# A nanobody interface with Paracoccus acylphosphatase

The nanobody covers a largely hydrophobic surface of Paracoccus acylphosphatase, where a helix runs through a loop into a strand, with acidic side chains along the rim. All structures and binding effects here are computed rather than measured, and may be mistaken.

Target sequence: MTASANVAHERFFIQGRVDSDKFPPWIERHARKLGVACHIDRQDRATLEAVLTGPVELLDAMEMACLLGPFQVWVDQIERRPLNSLPEQ

Starting nanobody: QVQLQESGGGLVQAGGSLRLSCAASGSSLRNYRVGWYRQAPGKQRELVAVILLDLTDYADSVKGRFTISRDNAKNTVYLQMDSLRPEDTAVYYCNARLVRTREPPYWGQGTQVTVSS

Here is the predicted structure of the unmutated complex.
């Protein structure tokens, strides 16, 4: 447990048609189920940005949950940027 | 590189069941987002159900009646359709998109489902 250093702190840039009001609750539900901390910073017609913190394997699972998405959402790509520390904004 | 073939369509009476299959060749569907879509004549194609790994989602019109699943050993995704209604009549297509890429999805050629009253 204490020797595991696989916790990551990442910003997800989720791009596509992602402005549905059903997408933030979808992301938050999956994060809660996995025990991943999640803060959605912004959402517009083309981009949703969120900061996620948890084990790398669970951030990979979170990417899959975002790629599945609810039917109202179409995701073209997800860019993940490691922060290694607290995000500046 | 991936070829998709739908099967299992046909004529069924309302209240009946069908199971559609989407068999893939060329590559494993393990890491693909696989969706079932349908298109009735004169209508837009609509997403019915989607699966990625063990995550699923459904259109409201089919929730509780349709179930999407996969069998990785057979490289096949299924759509179990129960309590069928005449409005489910459509050509059903499967679609597979490799996750973590911007590559366009692969489509099957479709299988007709006709539900009579």
């Amino acid at each position: 447990m204490t020797a595991s250093a696989n916790v990551a702190h990442e910003r997800f840039f989720i791009q596509g048609r992602v402005d549905s009001d059903k997408f933030p609750p979808w992301i938050e539900r999956h994060a809660r189920k996995l025990g991943v901390a999640c803060h959605i910073d912004r959402q517009d017609r083309a981009t949703l940005e969120a900061v996620l913190t948890g084990p790398v394997e669970l951030l990979d699972a979170m990417e899959m949950a975002c790629l599945l998405g609810p039917f109202q959402v179409w995701v073209d790509q997800i860019e993940r940027r490691p922060l290694n520390s607290l995000p500046e904004q | 590189q991936v070829q998709l073939q739908e099967s299992g369509g046909g004529l069924v009476q309302a209240g009946g069941s069908l199971r559609l299959s989407c068999a893939a060749s060329g590559s494993s569907l393990r890491n693909y987002r696989v969706g079932w879509y349908r298109q009735a004549p004169g209508k837009q194609r609509e997403l019915v159900a989607v699966i990625l790994l063990d995550l699923t989602d459904y259109a409201d019109s089919v929730k509780g009646r349709f179930t999407i699943s996969r069998d990785n050993a057979k490289n096949t995704v299924y759509l179990q359709m129960d309590s069928l209604r005449p409005e489910d009549t459509a050509v059903y297509y499967c679609n597979a998109r490799l996750v973590r890429t911007r590559e366009p999805p692969y489509w099957g050629q479709g299988t007709q489902v006709t539900v009579s009253s």

Numbering is sequential along each chain and follows no antibody scheme. The binder's second complementarity-determining region (CDR2) lies over target Trp26, Met64, Ala65, Leu67, Leu68 and Phe71, while CDR3 reaches target Glu63, Leu67, Trp74 and Val75. Each trial changes binder residues in the current lead, initially the starting nanobody.

## The helix and the Phe71 loop

Trial 1 makes Ile51Val/Leu53Met/Asp57Asn/Arg100Val. On the target, Ile51 grazes Leu68, Leu53 contacts Met64, Asp57 meets Trp26 and Phe71, and Arg100 forms a salt bridge with Glu63. The combination is predicted to weaken binding greatly. No reliable complex emerges, and no single change can be blamed.

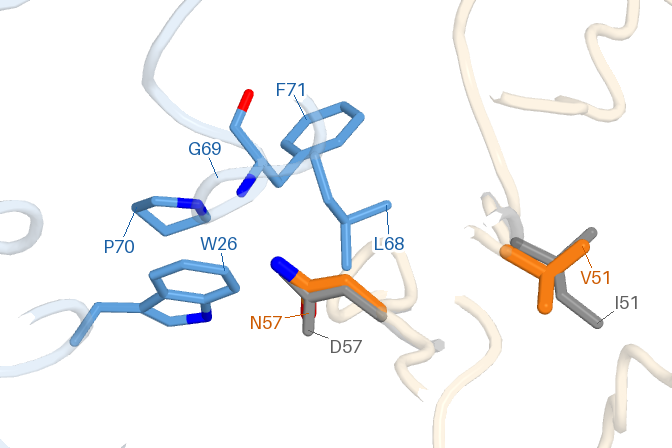
Asp57Asn and Ile51Val near target Trp26, Leu68 and Phe71, with old side chains gray, new ones orange and target residues blue. In every panel, a dashed line is a polar contact in that particular model; the text counts only contacts that most of the models share.

Trial 2, Arg100Tyr, replaces the salt-bridge partner of target Glu63. Predicted binding is essentially unchanged. Tyrosine hydrogen-bonds to Glu63 and rests against target Leu67 and Gln77, which may offset the lost charge pair.

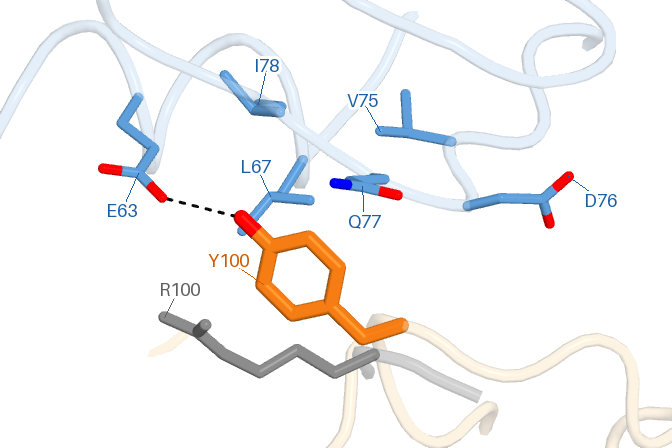
Arg100Tyr near target Glu63, Leu67 and Gln77, with the old binder superimposed on the new pose.

In trial 3, Val50Met lengthens a side chain touching target Leu68 and Phe71. It performs about as well as the current lead in silico. Methionine keeps Leu68 and exchanges Phe71 for target Pro70, apparently an even trade, and the starting design stays.

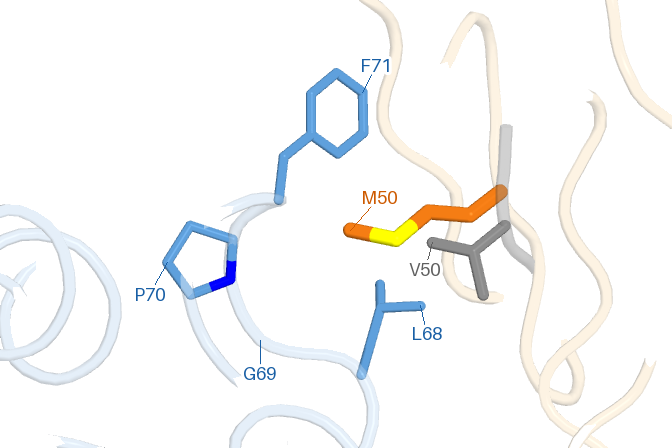
Val50Met beside target Leu68, Pro70 and Phe71.

Trial 4 tests Asp57Asn alone, where aspartate lies against target Trp26 and Phe71. The change is predicted to improve binding and enters the current lead. Asparagine keeps both partners, suggesting that a neutral amide is easier to bury beside these rings than a charged carboxylate.

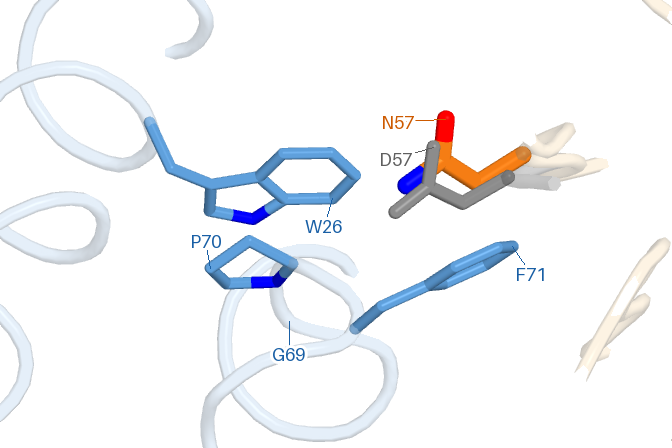
Asp57Asn against target Trp26 and Phe71.

## CDR2 around target Met64

Trial 5 combines Leu52Gly/Leu53Gly/Asn57Asp/Thr101Ser. The leucines cover target Met64, Leu67 and Leu68, Asn57 meets target Trp26 and Phe71, and Thr101 skims target Asp76. The variant severely underperforms in silico and has no dependable binding orientation. The glycines probably remove hydrophobic packing and loosen CDR2, while aspartate restores the charge.

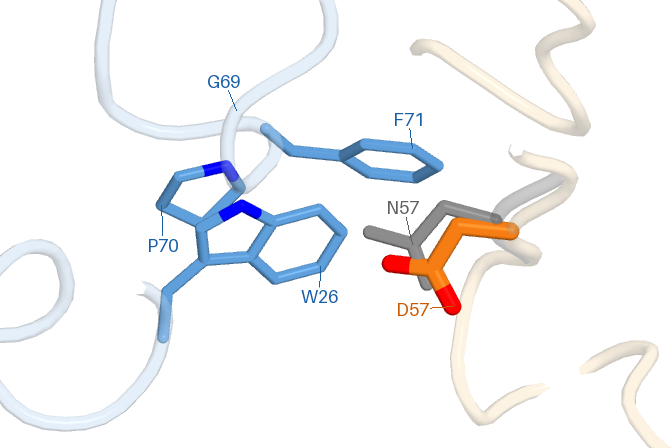
Asn57Asp near target Trp26 and Phe71, with the variant superimposed on the earlier pose.

Leu55Phe, in trial 6, enlarges a residue contacting target Met64 and Ala65. It is predicted to impair binding. The ring adds target His30 and Ala61, but binder Val50 loses target Phe71, so accommodating it may cost packing elsewhere.

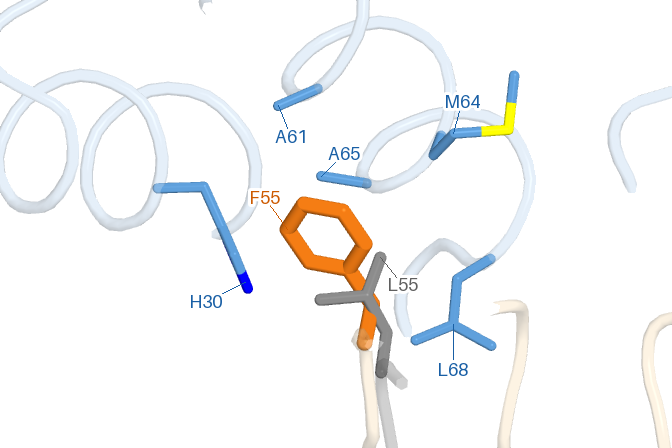
Leu55Phe among target His30, Ala61, Met64 and Ala65.

Trial 7 introduces Leu53Met at a contact with target Met64. This is predicted to strengthen binding and is carried forward. Methionine retains Met64, and a backbone hydrogen bond appears between binder Thr101 and target Asp76, perhaps because the flexible side chain lets the binder settle differently. With Asp57Asn also helpful, suspicion for trial 1 falls on Ile51Val, Arg100Val or both.

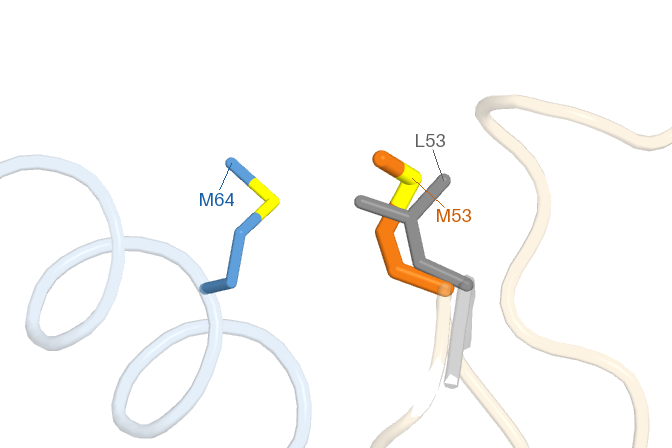
Leu53Met beside target Met64.

In trial 8, Leu52Pro replaces the leucine lying on target Leu67 and Leu68. The change is predicted to diminish binding sharply, and no credible complex results. Proline restricts the backbone and lacks an amide hydrogen, so it may distort CDR2 as well as reduce packing.

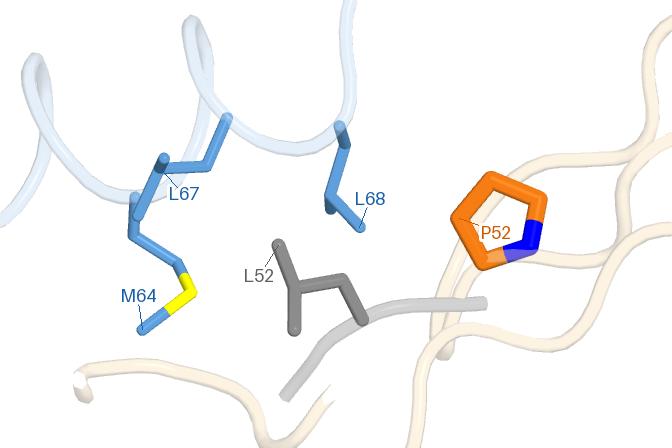
Leu52Pro near target Met64, Leu67 and Leu68.

## CDR3 and the hydrophobic center

Trial 9 makes Arg33Leu/Ile51Leu/Asn57Ile/Arg97Gly. On the target, Arg33 brushes Leu67, Leu68 and Trp74, Ile51 grazes Leu68, and Asn57 meets Trp26 and Phe71. Arg97 lies on target Trp74, hydrogen-bonds to the Val75 backbone and pairs with Asp76. The set is predicted to impair binding severely, leaving the binder's placement uncertain. Losing the Arg97 side chain is a plausible contributor, but is not isolated.

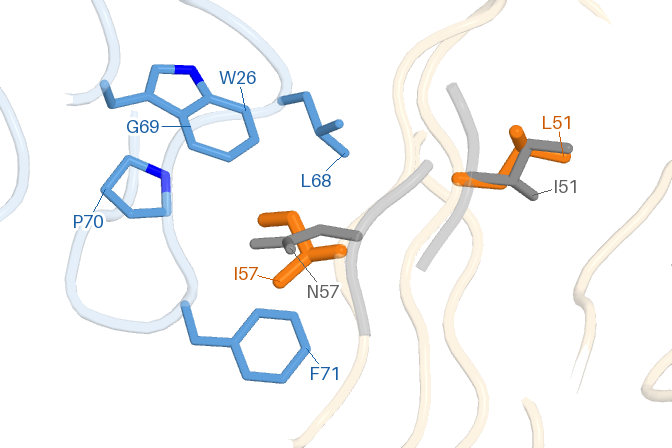
Asn57Ile and Ile51Leu near target Trp26, Leu68 and Phe71, overlaid on the earlier pose.

Trial 10, Pro105Ala, alters a CDR3 residue with no persistent target contact. It underperforms the current lead in silico. Alanine makes no lasting contact either, so the contacts do not explain the result; proline may help hold the loop's shape.

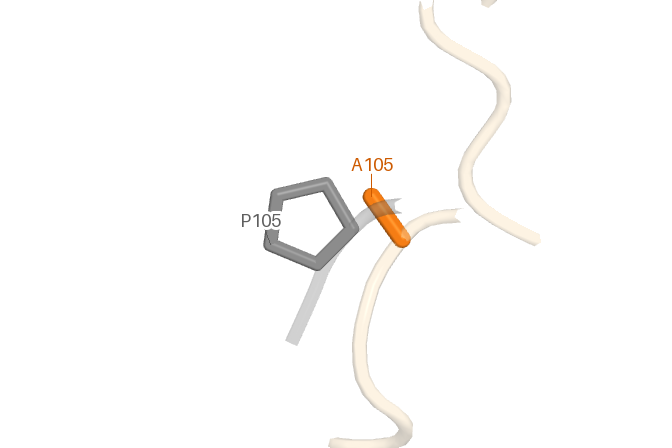
Pro105Ala, with no target residue close enough to show.

Trial 11 combines Leu52Ile/Met53Trp/Leu55Tyr/Arg102Lys. The original CDR2 residues cover target Met64, Ala65, Leu67 and Leu68, and Arg102 forms a salt bridge with target Asp76. Together the changes are predicted to weaken binding drastically. No trustworthy complex is obtained, possibly because bulky aromatics and altered branching crowd the helix.

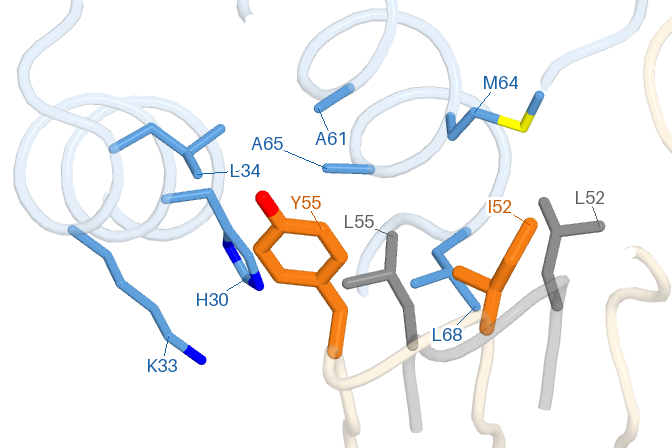
Leu55Tyr and Leu52Ile near target His30, Met64 and Leu68.

In trial 12, Leu52Gly/Met53Pro/Leu55Arg/Val99Pro changes the same helix-covering CDR2 residues and a valine touching target Leu67. This variant underperforms by a wide margin in silico and cannot be placed reliably. Glycine and proline probably disturb the loops, while arginine brings charge to a nonpolar patch.

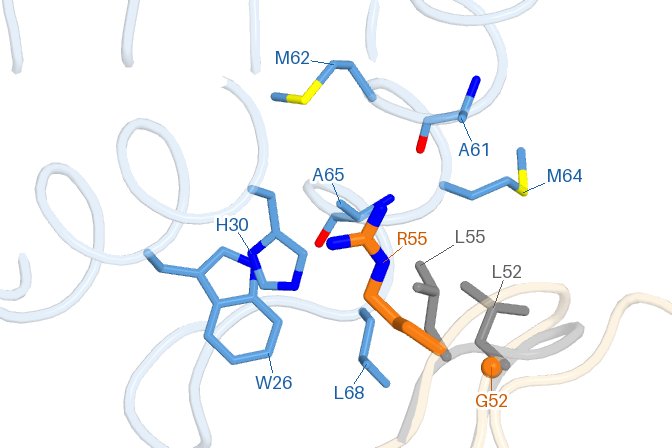
Leu55Arg and Leu52Gly near target His30, Met64 and Leu68, overlaid on the earlier pose.

## The surroundings of target Phe71

Trial 13 makes Val50Leu/Asn57Asp/Tyr58Phe/Arg100Ser. On the target, Val50 contacts Leu68 and Phe71, Asn57 meets Trp26 and Phe71, Tyr58 brushes Phe71, and Arg100 engages Glu63 and Leu67. The combination is predicted to diminish binding greatly. All three altered CDR2 residues lose target Phe71, serine makes only glancing contacts, and binder Arg97 loses its salt bridge to target Asp76. These losses likely outweigh new packing between binder Arg33 and target Leu68.

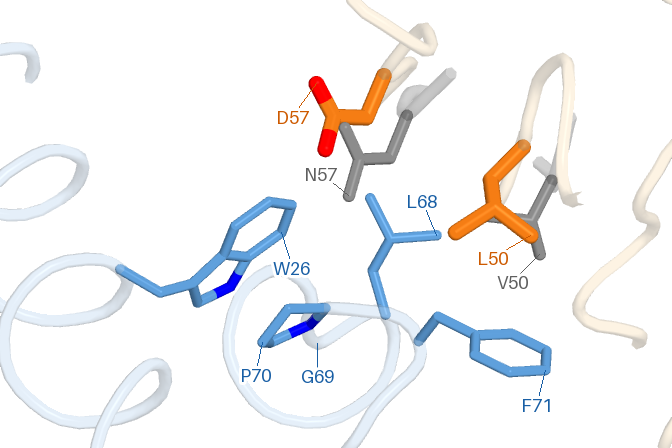
Asn57Asp and Val50Leu beside target Trp26, Leu68 and Phe71.

Ala59Ile, in trial 14, enlarges a residue that only just reaches target Phe71. It is predicted to impair binding severely. Isoleucine does pack against Phe71, but the backbone hydrogen bond between binder Thr101 and target Asp76 disappears. The extra bulk may shift the binder on its site.

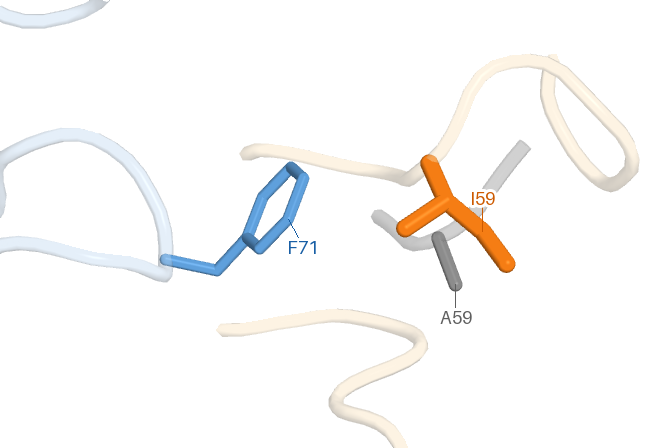
Ala59Ile beside target Phe71.

## The helical face and its rim

Trial 15 revisits Leu55Phe, at the contact with target Met64 and Ala65, now alongside binder Met53. Predicted binding stays about level, and the change is not kept. The ring again adds target His30 and Ala61, but this time binder Val50 keeps target Phe71 and binder Arg33 gains target Leu68, which may explain why there is no penalty.

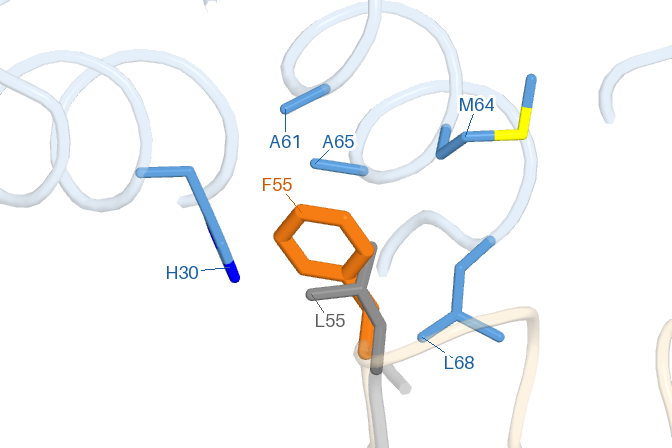
Leu55Phe against target His30, Ala61, Met64 and Ala65.

Trial 16 combines Arg30Ser/Met53Gly/Asn57Asp/Arg100Tyr. Binder Arg30 has no regular partner; on the target, Met53 touches Met64, Asn57 meets Trp26 and Phe71, and Arg100 engages Glu63 and Leu67. The variant heavily underperforms in silico. Tyrosine retains both partners, but glycine loses target Met64, and aspartate loses target Trp26 while hydrogen-bonding to the Phe71 backbone. Hydrogen bonds to target Val75 and Asp76 also vanish, suggesting that several losses add up.

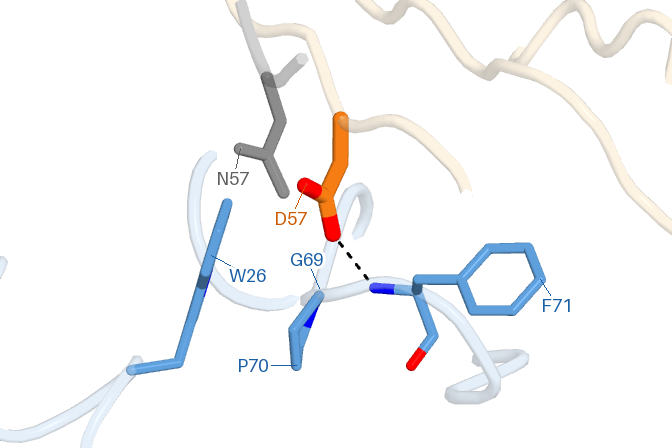
Asn57Asp near target Trp26 and Phe71.

Trial 17 makes Asn31Ser/Leu55Phe/Arg100Tyr/Thr101Ser. Asn31 lacks a stable partner; on the target, Leu55 covers Met64 and Ala65, Arg100 engages Glu63 and Leu67, and Thr101 shares a backbone hydrogen bond with Asp76. The set is predicted to boost binding and becomes the current lead. Phe55 adds target His30 and Ala61, while Tyr100 hydrogen-bonds to target Glu63 and contacts Leu67 and Gln77. Broader aromatic packing may outweigh the loss of polar links to target Val75 and Asp76, though this trial isolates no single change.

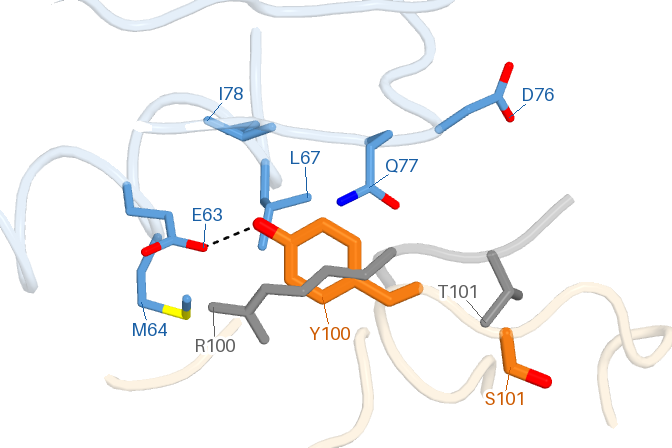
Arg100Tyr and Thr101Ser near target Glu63, Leu67, Asp76 and Gln77.

In trial 18, Phe55Leu removes the ring spanning target His30, Ala61, Met64 and Ala65. The reversal is predicted to weaken binding. Leucine reaches only Met64 and Ala65, suggesting that the wider reach of phenylalanine contributes in this background.

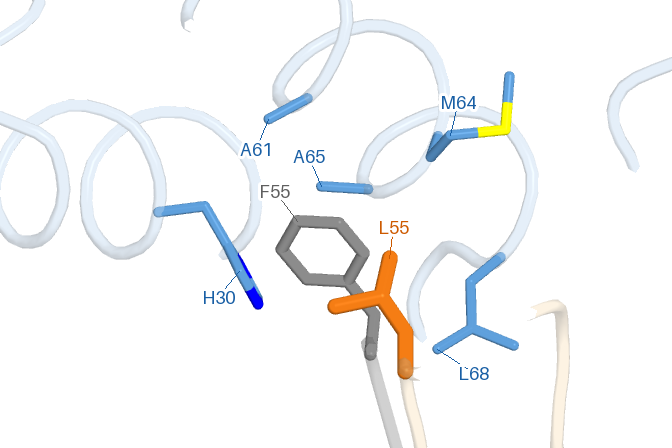
Phe55Leu among target His30, Ala61, Met64 and Ala65.

## The whole interface

The best design comes from trial 17 and carries Asn31Ser/Leu53Met/Leu55Phe/Asp57Asn/Arg100Tyr/Thr101Ser. It far outperforms the starting nanobody in silico, with a confidently modelled interface.

Final nanobody: QVQLQESGGGLVQAGGSLRLSCAASGSSLRSYRVGWYRQAPGKQRELVAVILMDFTNYADSVKGRFTISRDNAKNTVYLQMDSLRPEDTAVYYCNARLVYSREPPYWGQGTQVTVSS

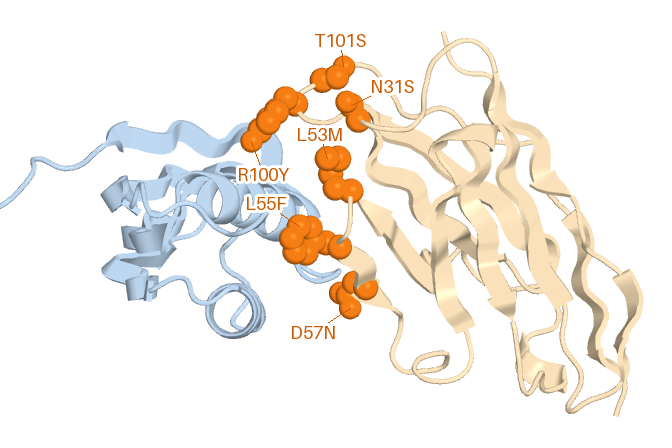
The final complex, with the target pale blue, the binder pale orange and side chains that differ from the start as orange spheres.

The predictions favor hydrophobic cover of target Met64, Leu67, Leu68 and Phe71, supplied by binder Leu47, Val50, Leu52 and Met53, with neutral Asn57 against target Trp26 and Phe71. Binder Arg33 and Arg97 lie against target Trp74. At binder position 100, arginine and tyrosine are comparable, each offering a polar group to target Glu63. Binder Phe55 extends the interface to target His30 and Ala61, but is harmful, neutral or helpful depending on the surrounding sequence.

The predictions disfavor proline at binder position 52, a negative charge at 57, the bulk of isoleucine at 59 and alanine in place of Pro105. Glycine at 52, 53 or 97 also appears unfavorable, though it is tested only in combinations. Overall, they favor added packing only where the rest of the interface can accommodate it.